Interviewer: What chemical problem does this site on the DUF4258 domain-containing protein from a Verrucomicrobiota bacterium pose?

Designer: It is mostly strand, with arginines lying among hydrophobic side chains. An antibody has to cover the greasy parts without burying charged or polar groups unpartnered. Every structure and outcome we discuss is a model's prediction, not an experimental result.

Interviewer: The target sequence is: MKPVYFSHHVAQRMIERGTNRQELERAIRHGRQVPAKAGKVAFRLNLRFEQIWKGKYYGTKQVMAVVSEKADRFVVVTALTFYF

The starting antibody Fv is: VH: DVQLQESGPSLVKPSQTLSLTCSVTGDSAIDFEMSWIRKFPGNRLEYMGYVDSSGNTNYNPSLKSRISITRDTSKNQYYLDLNSVTTEDTATYYCANARFNYWGQGTLVTVSA VL: DIVLTQSPATLSVTPGNSVSLSCRASQSVENNLHWYQQKSHESPRLLIKFGSQLLSGIPSRFSGSGSGTDFTLSINSVETEDFGMYFCQQTLQPPYTFGGGTKLEIK

This is the structural model for those sequences.
Amino acid sequence: MKPVYFSHHVAQRMIERGTNRQELERAIRHGRQVPAKAGKVAFRLNLRFEQIWKGKYYGTKQVMAVVSEKADRFVVVTALTFYF
Amino acid sequence: DVQLQESGPSLVKPSQTLSLTCSVTGDSAIDFEMSWIRKFPGNRLEYMGYVDSSGNTNYNPSLKSRISITRDTSKNQYYLDLNSVTTEDTATYYCANARFNYWGQGTLVTVSA
Amino acid sequence: DIVLTQSPATLSVTPGNSVSLSCRASQSVENNLHWYQQKSHESPRLLIKFGSQLLSGIPSRFSGSGSGTDFTLSINSVETEDFGMYFCQQTLQPPYTFGGGTKLEIK
């Protein structure tokens, strides 16, 4: 199982976007792999949310990890979150 | 690692509901998307549908009025219900994860009077 | 639905020879095409994802090529353990359909 690497800078940015290392690792290990731009791989996972976000109720938070896959590791490049 | 196991009755009568369980075991608590696939006696595979980790579903239109795929996260179980079966539903049923790199062993369900 | 047509339906080969299996999609699936092996009494085994990416633990004699609508699985120097069914699957859009399969059998 390849380890997942985050730089400090990327990790901070992911917190600002409403996700964290644990959620992104879950997506990378068990989420659906989806197409990404050349040289990258993307993984997404829907998480139960059932909360109010910015004044609106959402049942689901989707996280998407965009990674560079190396021979010995995944390097997280960025992440996205979606609510619905 | 993760292991998937299908369970349920091996014989179902026509017009009844076929009900199967996919049980997930492994090293960690994992929110999965789970797909159901079946293999007919002619070696033809049919994708049936999925339920994702939040409970959202997507079904093959060929089955849309008869199929229900659900989950119980507290038990790490996923369920397939197929209503109003006929002998044409005789197949081996599999569950598989979102990447299709883990599959259950499959369970043969025969629909016969 | 996206239809995947596999050919030939049956392929007989003497171990040691090389073979190629074809999968043609009814519309472009880009690179969202995956290959499986299924031996008798076993579950499908994912061999190749996204047209050409070999999964860990799969022998290097397996390779995949193609994009869009035409895809090929190649097996160099077939071994006796390679006999069985081979399926392609698309995951561009649901339902994630499978091809009809190619049976690889000993000549």

Numbering is sequential along each chain, and binder residues are marked VH or VL. Imagine a candidate with VH isoleucine 30 to valine, serine 53 to glycine and serine 54 to tyrosine. How does its affinity compare?

Designer: It is predicted to be lower, so the starting design remains the incumbent, our best so far. The replacements trim CDR-H1 and add flexibility and a ring to CDR-H2. Neither design has a reliable pose, so contacts cannot explain the loss.

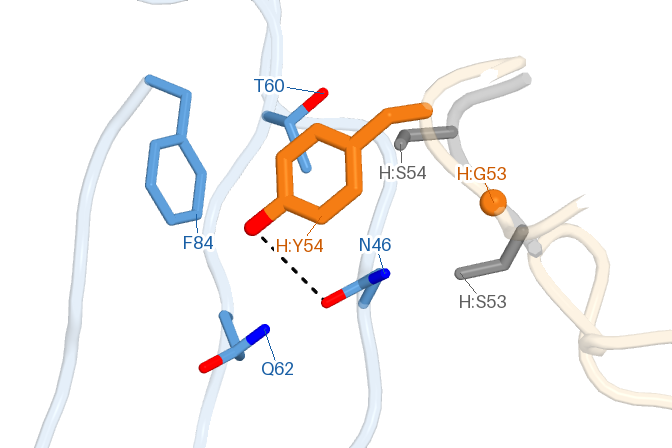
VH serine 54 to tyrosine and serine 53 to glycine, with the old binder laid onto the new pose, old side chains gray, new ones orange, and target Asn46, Thr60, Gln62 and Phe84 blue. In every panel, a dashed line is a polar contact in that particular model; only those that persist from model to model count as bonds in the text.

Interviewer: Is binding impaired by VH arginine 99 to asparagine with VL asparagine 32 to tryptophan?

Designer: Yes, in the prediction. CDR-H3 loses a positive charge and CDR-L1 gains a broad aromatic face, but the antibody's placement stays uncertain.

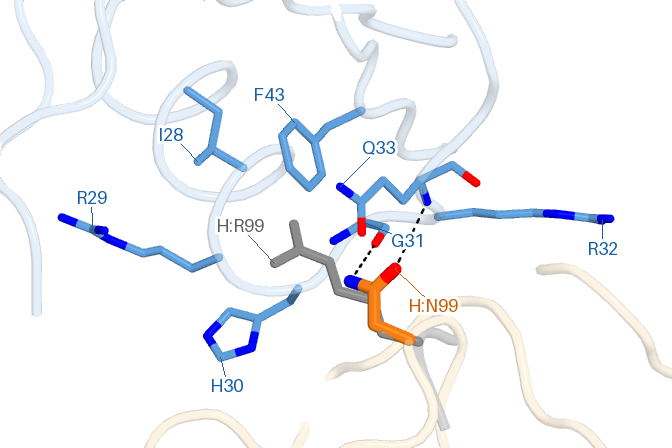
VH arginine 99 to asparagine, with target Gly31, Arg32 and Gln33.

Interviewer: Does binding survive VH isoleucine 30 to tryptophan, phenylalanine 32 to tyrosine and glutamate 33 to tyrosine, plus VL tyrosine 96 to phenylalanine?

Designer: No, modelled binding weakens. CDR-H1 becomes more aromatic and loses an acid, with no dependable interface to show which matters.

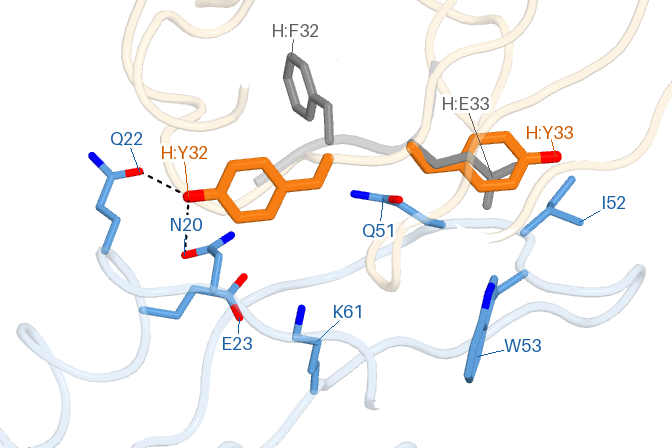
VH glutamate 33 and phenylalanine 32, each to tyrosine, overlaid near target Gln51, Ile52 and Trp53.

Interviewer: Is VH aspartate 52 to serine with VL tyrosine 96 to methionine likely to gain or lose affinity?

Designer: It is expected to lose. An acid leaves CDR-H2 and a flexible chain replaces a CDR-L3 ring, while the pose remains unresolved.

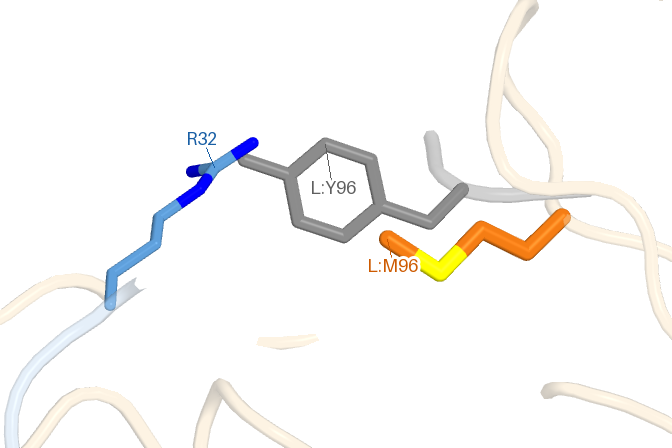
VL tyrosine 96 to methionine, with target Arg32.

Interviewer: Would VH phenylalanine 32 to leucine and serine 54 to tyrosine, with VL tyrosine 96 to glutamate, hurt the grip?

Designer: Yes, the computed grip weakens. An added acid might seem suited to an arginine-rich surface, but no trustworthy pose shows it finding a partner.

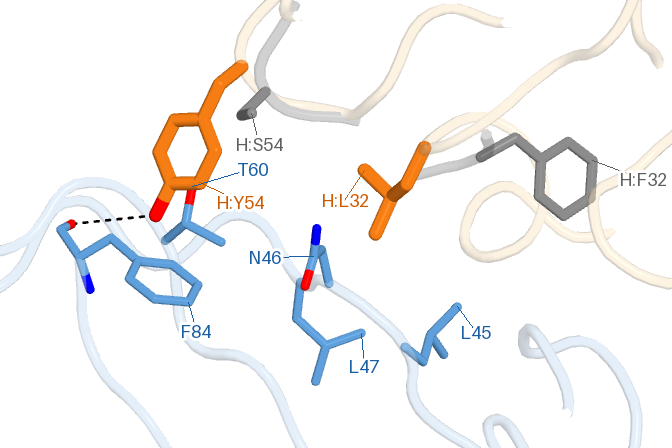
VH serine 54 to tyrosine and phenylalanine 32 to leucine, overlaid near target Asn46, Leu47 and Phe84.

Interviewer: Picture VH phenylalanine 32 to serine, glutamate 33 to glutamine and arginine 99 to threonine. How does affinity compare with the incumbent's?

Designer: Predicted affinity is lower. A ring and two opposite charges give way to neutral polar groups, and there are no firm contacts to interpret.

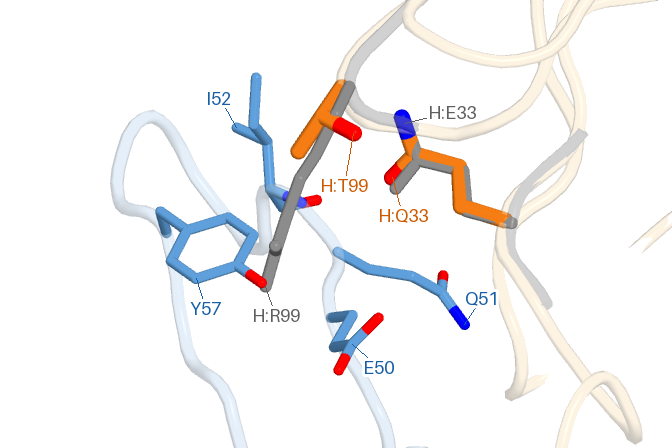
VH arginine 99 to threonine and glutamate 33 to glutamine, overlaid near target Glu50, Gln51, Ile52 and Tyr57.

Interviewer: Is binding impaired by VH aspartate 52 to arginine, with VL asparagine 32 to threonine, phenylalanine 50 to leucine and tyrosine 96 to lysine?

Designer: Yes, as modelled. Extra positive charge may suit the target's arginines poorly, though that is an inference without a settled pose.

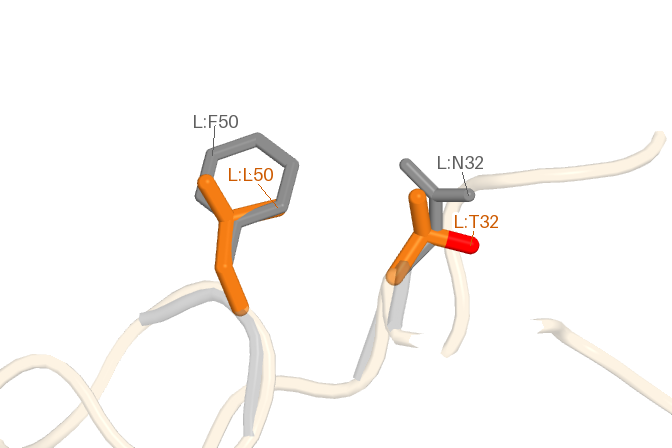
VL phenylalanine 50 to leucine and asparagine 32 to threonine, overlaid with no target residue close enough to draw.

Interviewer: Does binding stay intact with VH phenylalanine 32 to histidine, serine 54 to lysine and asparagine 56 to glutamate?

Designer: No, it is predicted to weaken. CDR-H2 gains long charged side chains, which are costly to bury, but their position against the target is unclear.

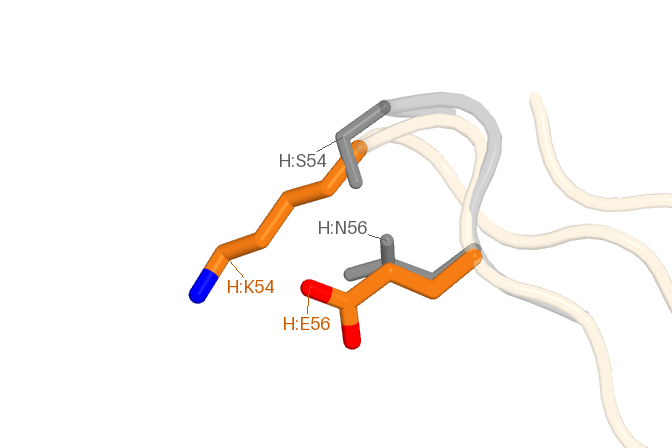
VH serine 54 to lysine and asparagine 56 to glutamate, overlaid with no target residue within drawing range.

Interviewer: Assess VH serine 53 to threonine with VL asparagine 32 to glutamine. Gain or loss?

Designer: A predicted loss. Each side chain grows by one carbon and keeps its polar group, and the uncertain geometry offers no explanation.

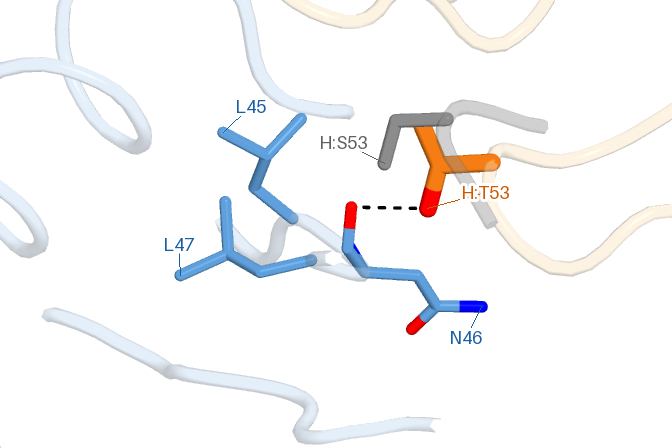
VH serine 53 to threonine, with target Leu45, Asn46 and Leu47.

Interviewer: Would VH isoleucine 30 to tyrosine, tyrosine 50 to phenylalanine and alanine 98 to valine, plus VL tyrosine 96 to alanine, hurt binding?

Designer: Yes, expected binding is weaker. VH gains bulk and loses the hydroxyl at position 50, while VL loses a ring. No convincing pose separates these effects.

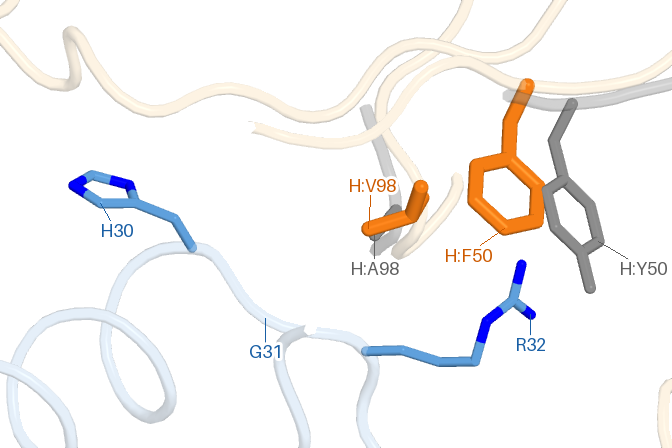
VH alanine 98 to valine and tyrosine 50 to phenylalanine, with target His30, Gly31 and Arg32.

Interviewer: Imagine VH aspartate 52 to asparagine, serine 53 to lysine, serine 54 to leucine and arginine 99 to leucine. Where does affinity land?

Designer: Below the incumbent's, by prediction. The loops become greasier without settling on the target. The starting design still stands, with nothing carried forward.

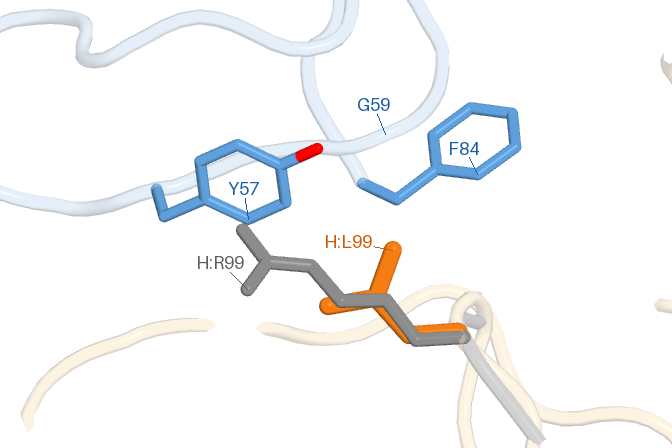
VH arginine 99 to leucine, overlaid near target Tyr57, Gly59 and Phe84.

Interviewer: Is binding impaired by VH serine 54 to threonine and arginine 99 to asparagine, with VL asparagine 32 to tryptophan and tyrosine 96 to tryptophan?

Designer: Not at all; predicted binding is enhanced, and all four replacements enter the new incumbent. A defined interface now appears. VH Thr54 rests against target Asn46 and Leu47, and its backbone hydrogen-bonds to target Arg48. VH Asn99 lies against target Arg32 and Gln33 and hydrogen-bonds to the target backbone at Gly31 and Gln33. VL Trp32 covers target Val34 and Pro35, while VL Trp96 meets target Arg32.

A neutral amide plausibly sits beside that arginine more comfortably than another positive charge, and tryptophan's broad ring suits both arginine and hydrophobic patches. Yet VH Asn99 and VL Trp32 lose as a pair in the earlier candidate, so they appear to need VH Thr54, VL Trp96 or both.

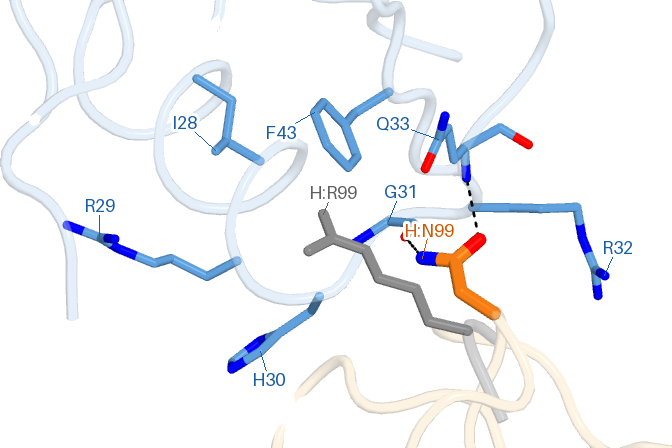
VH arginine 99 to asparagine, with target His30, Gly31, Arg32, Gln33 and Phe43.

Interviewer: Does binding survive VH serine 28 to threonine, with VL asparagine 31 to glutamine and glutamine 53 to asparagine?

Designer: No, computed binding weakens, and the incumbent stays. In the incumbent, VH Ser28 only grazes target His30 and VL Asn31 brushes target Pro35, while VL Gln53 in CDR-L2 hydrogen-bonds to target Gln33. The candidate cannot be placed reliably. The shorter asparagine may fail to reach that partner, but the other replacements could also contribute.

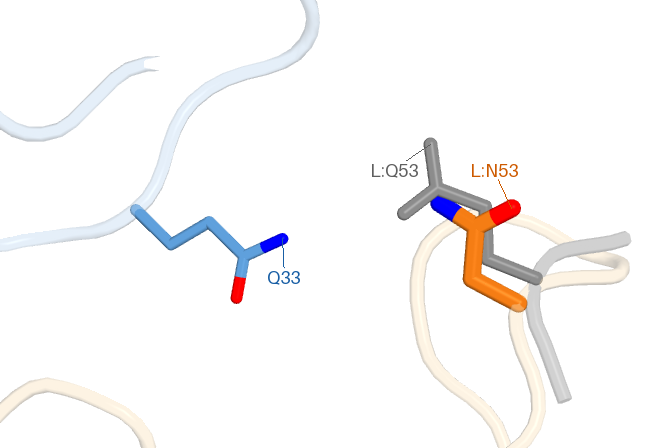
VL glutamine 53 to asparagine, with target Gln33.

Interviewer: Is VH asparagine 56 to isoleucine with VL proline 94 to aspartate likely to gain or lose affinity?

Designer: It is predicted to gain, and both replacements carry forward. VH Asn56 in CDR-H2 has no lasting contact, whereas isoleucine nestles against target Phe84, a natural hydrophobic match. VL position 94 in CDR-L3 has no steady partner before or after.

Elsewhere, VH Glu33 and Tyr50 close against target Arg32, and VH Asp52 gains a hydrogen bond to target Asn46. In exchange, VH Asn99 loses its packing with target Arg32, VL Lys49 its hydrogen bond to target Gln33, and VL Phe50 its contact with target Val34. The isoleucine is the tempting explanation, but neither replacement appears alone.

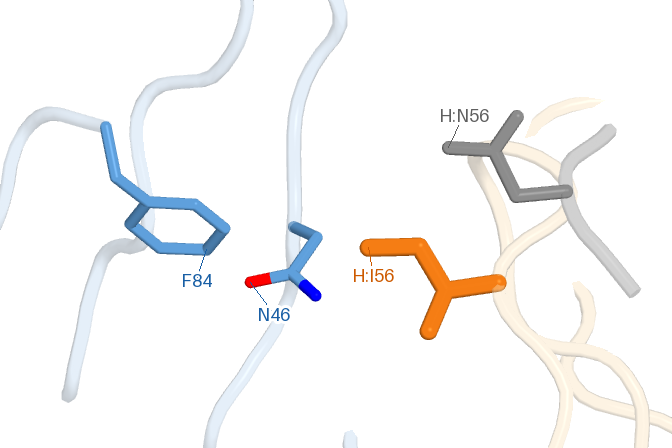
VH asparagine 56 to isoleucine, with target Asn46 and Phe84.

Interviewer: Would VH alanine 29 to isoleucine, methionine 34 to valine and phenylalanine 100 to leucine hurt the grip?

Designer: No, the predicted grip improves greatly, making this the incumbent. None of these CDR-H1 and CDR-H3 positions steadily touches the target, before or after. VH Asn99 regains its packing against target Arg32 while VH Glu33 loses its own, which hardly explains so large a gain. The replacements may repack the antibody and support its loops better, but that is inference.

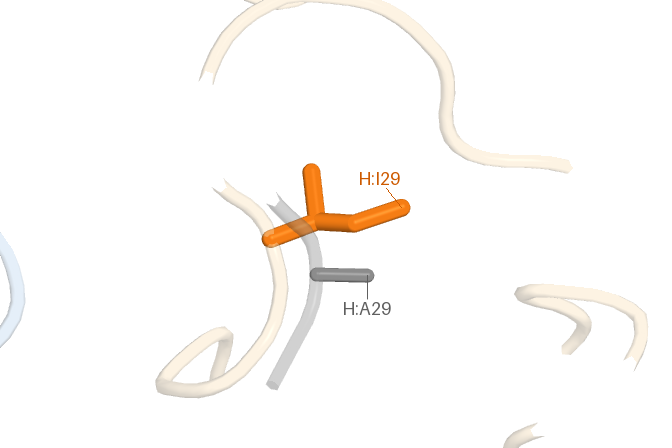
VH alanine 29 to isoleucine, with no target residue near enough to draw.

Interviewer: Which design is best overall?

Designer: This incumbent, which has a confidently modelled interface and is predicted to bind far better than the start. It carries VH Ile29, Val34, Thr54, Ile56, Asn99 and Leu100, with VL Trp32, Asp94 and Trp96.

Its sequence is: VH: DVQLQESGPSLVKPSQTLSLTCSVTGDSIIDFEVSWIRKFPGNRLEYMGYVDSTGITNYNPSLKSRISITRDTSKNQYYLDLNSVTTEDTATYYCANANLNYWGQGTLVTVSA VL: DIVLTQSPATLSVTPGNSVSLSCRASQSVENWLHWYQQKSHESPRLLIKFGSQLLSGIPSRFSGSGSGTDFTLSINSVETEDFGMYFCQQTLQDPWTFGGGTKLEIK

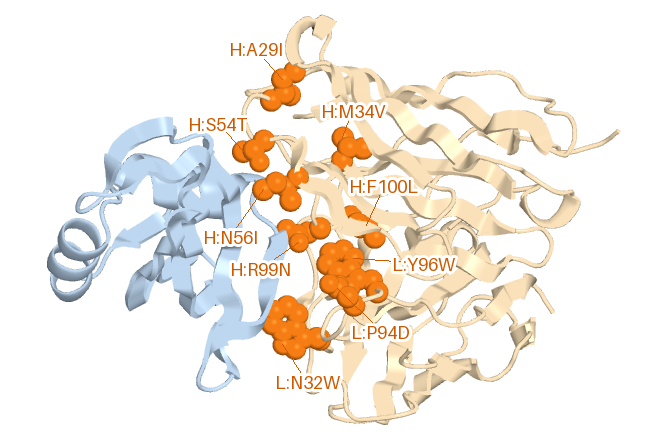
The whole final complex, with the target pale blue, the binder pale orange and side chains that differ from the start as orange spheres.

Interviewer: What does this target want from a binder?

Designer: The predictions favor surrounding target Arg32 with an acid and aromatic side chains. VH Glu33 forms the salt bridge, VH framework Tyr47 supplies a hydrogen bond, and VH Tyr50, VH Ala98 and VL Trp96 pack around it. Beside them, a neutral amide at VH 99 engages the target backbone.

They favor nonpolar cover nearby: VL Trp32 over target Val34, Pro35 and Val41, assisted by VL Phe50 and Leu92, with VH Ile56 against target Phe84 and compact VH Thr54 against target Asn46 and Leu47. Polar partners complete the interface. VH Asp31 pairs with target Arg26 and VL Lys49 with target Glu69, while VH Asp52 and Tyr50 hydrogen-bond to target Asn46 and Arg44 respectively. Behind the contacts, branched aliphatic residues at VH 29, 34 and 100 are favored as a set.

The predictions disfavor candidates that remove the acids at VH 33 or 52, put long or bulky residues at VH 54, drop the ring at VL 96 or shorten VL Gln53. Those replacements all come in combinations, mostly without a reliable pose, so each warning is tentative.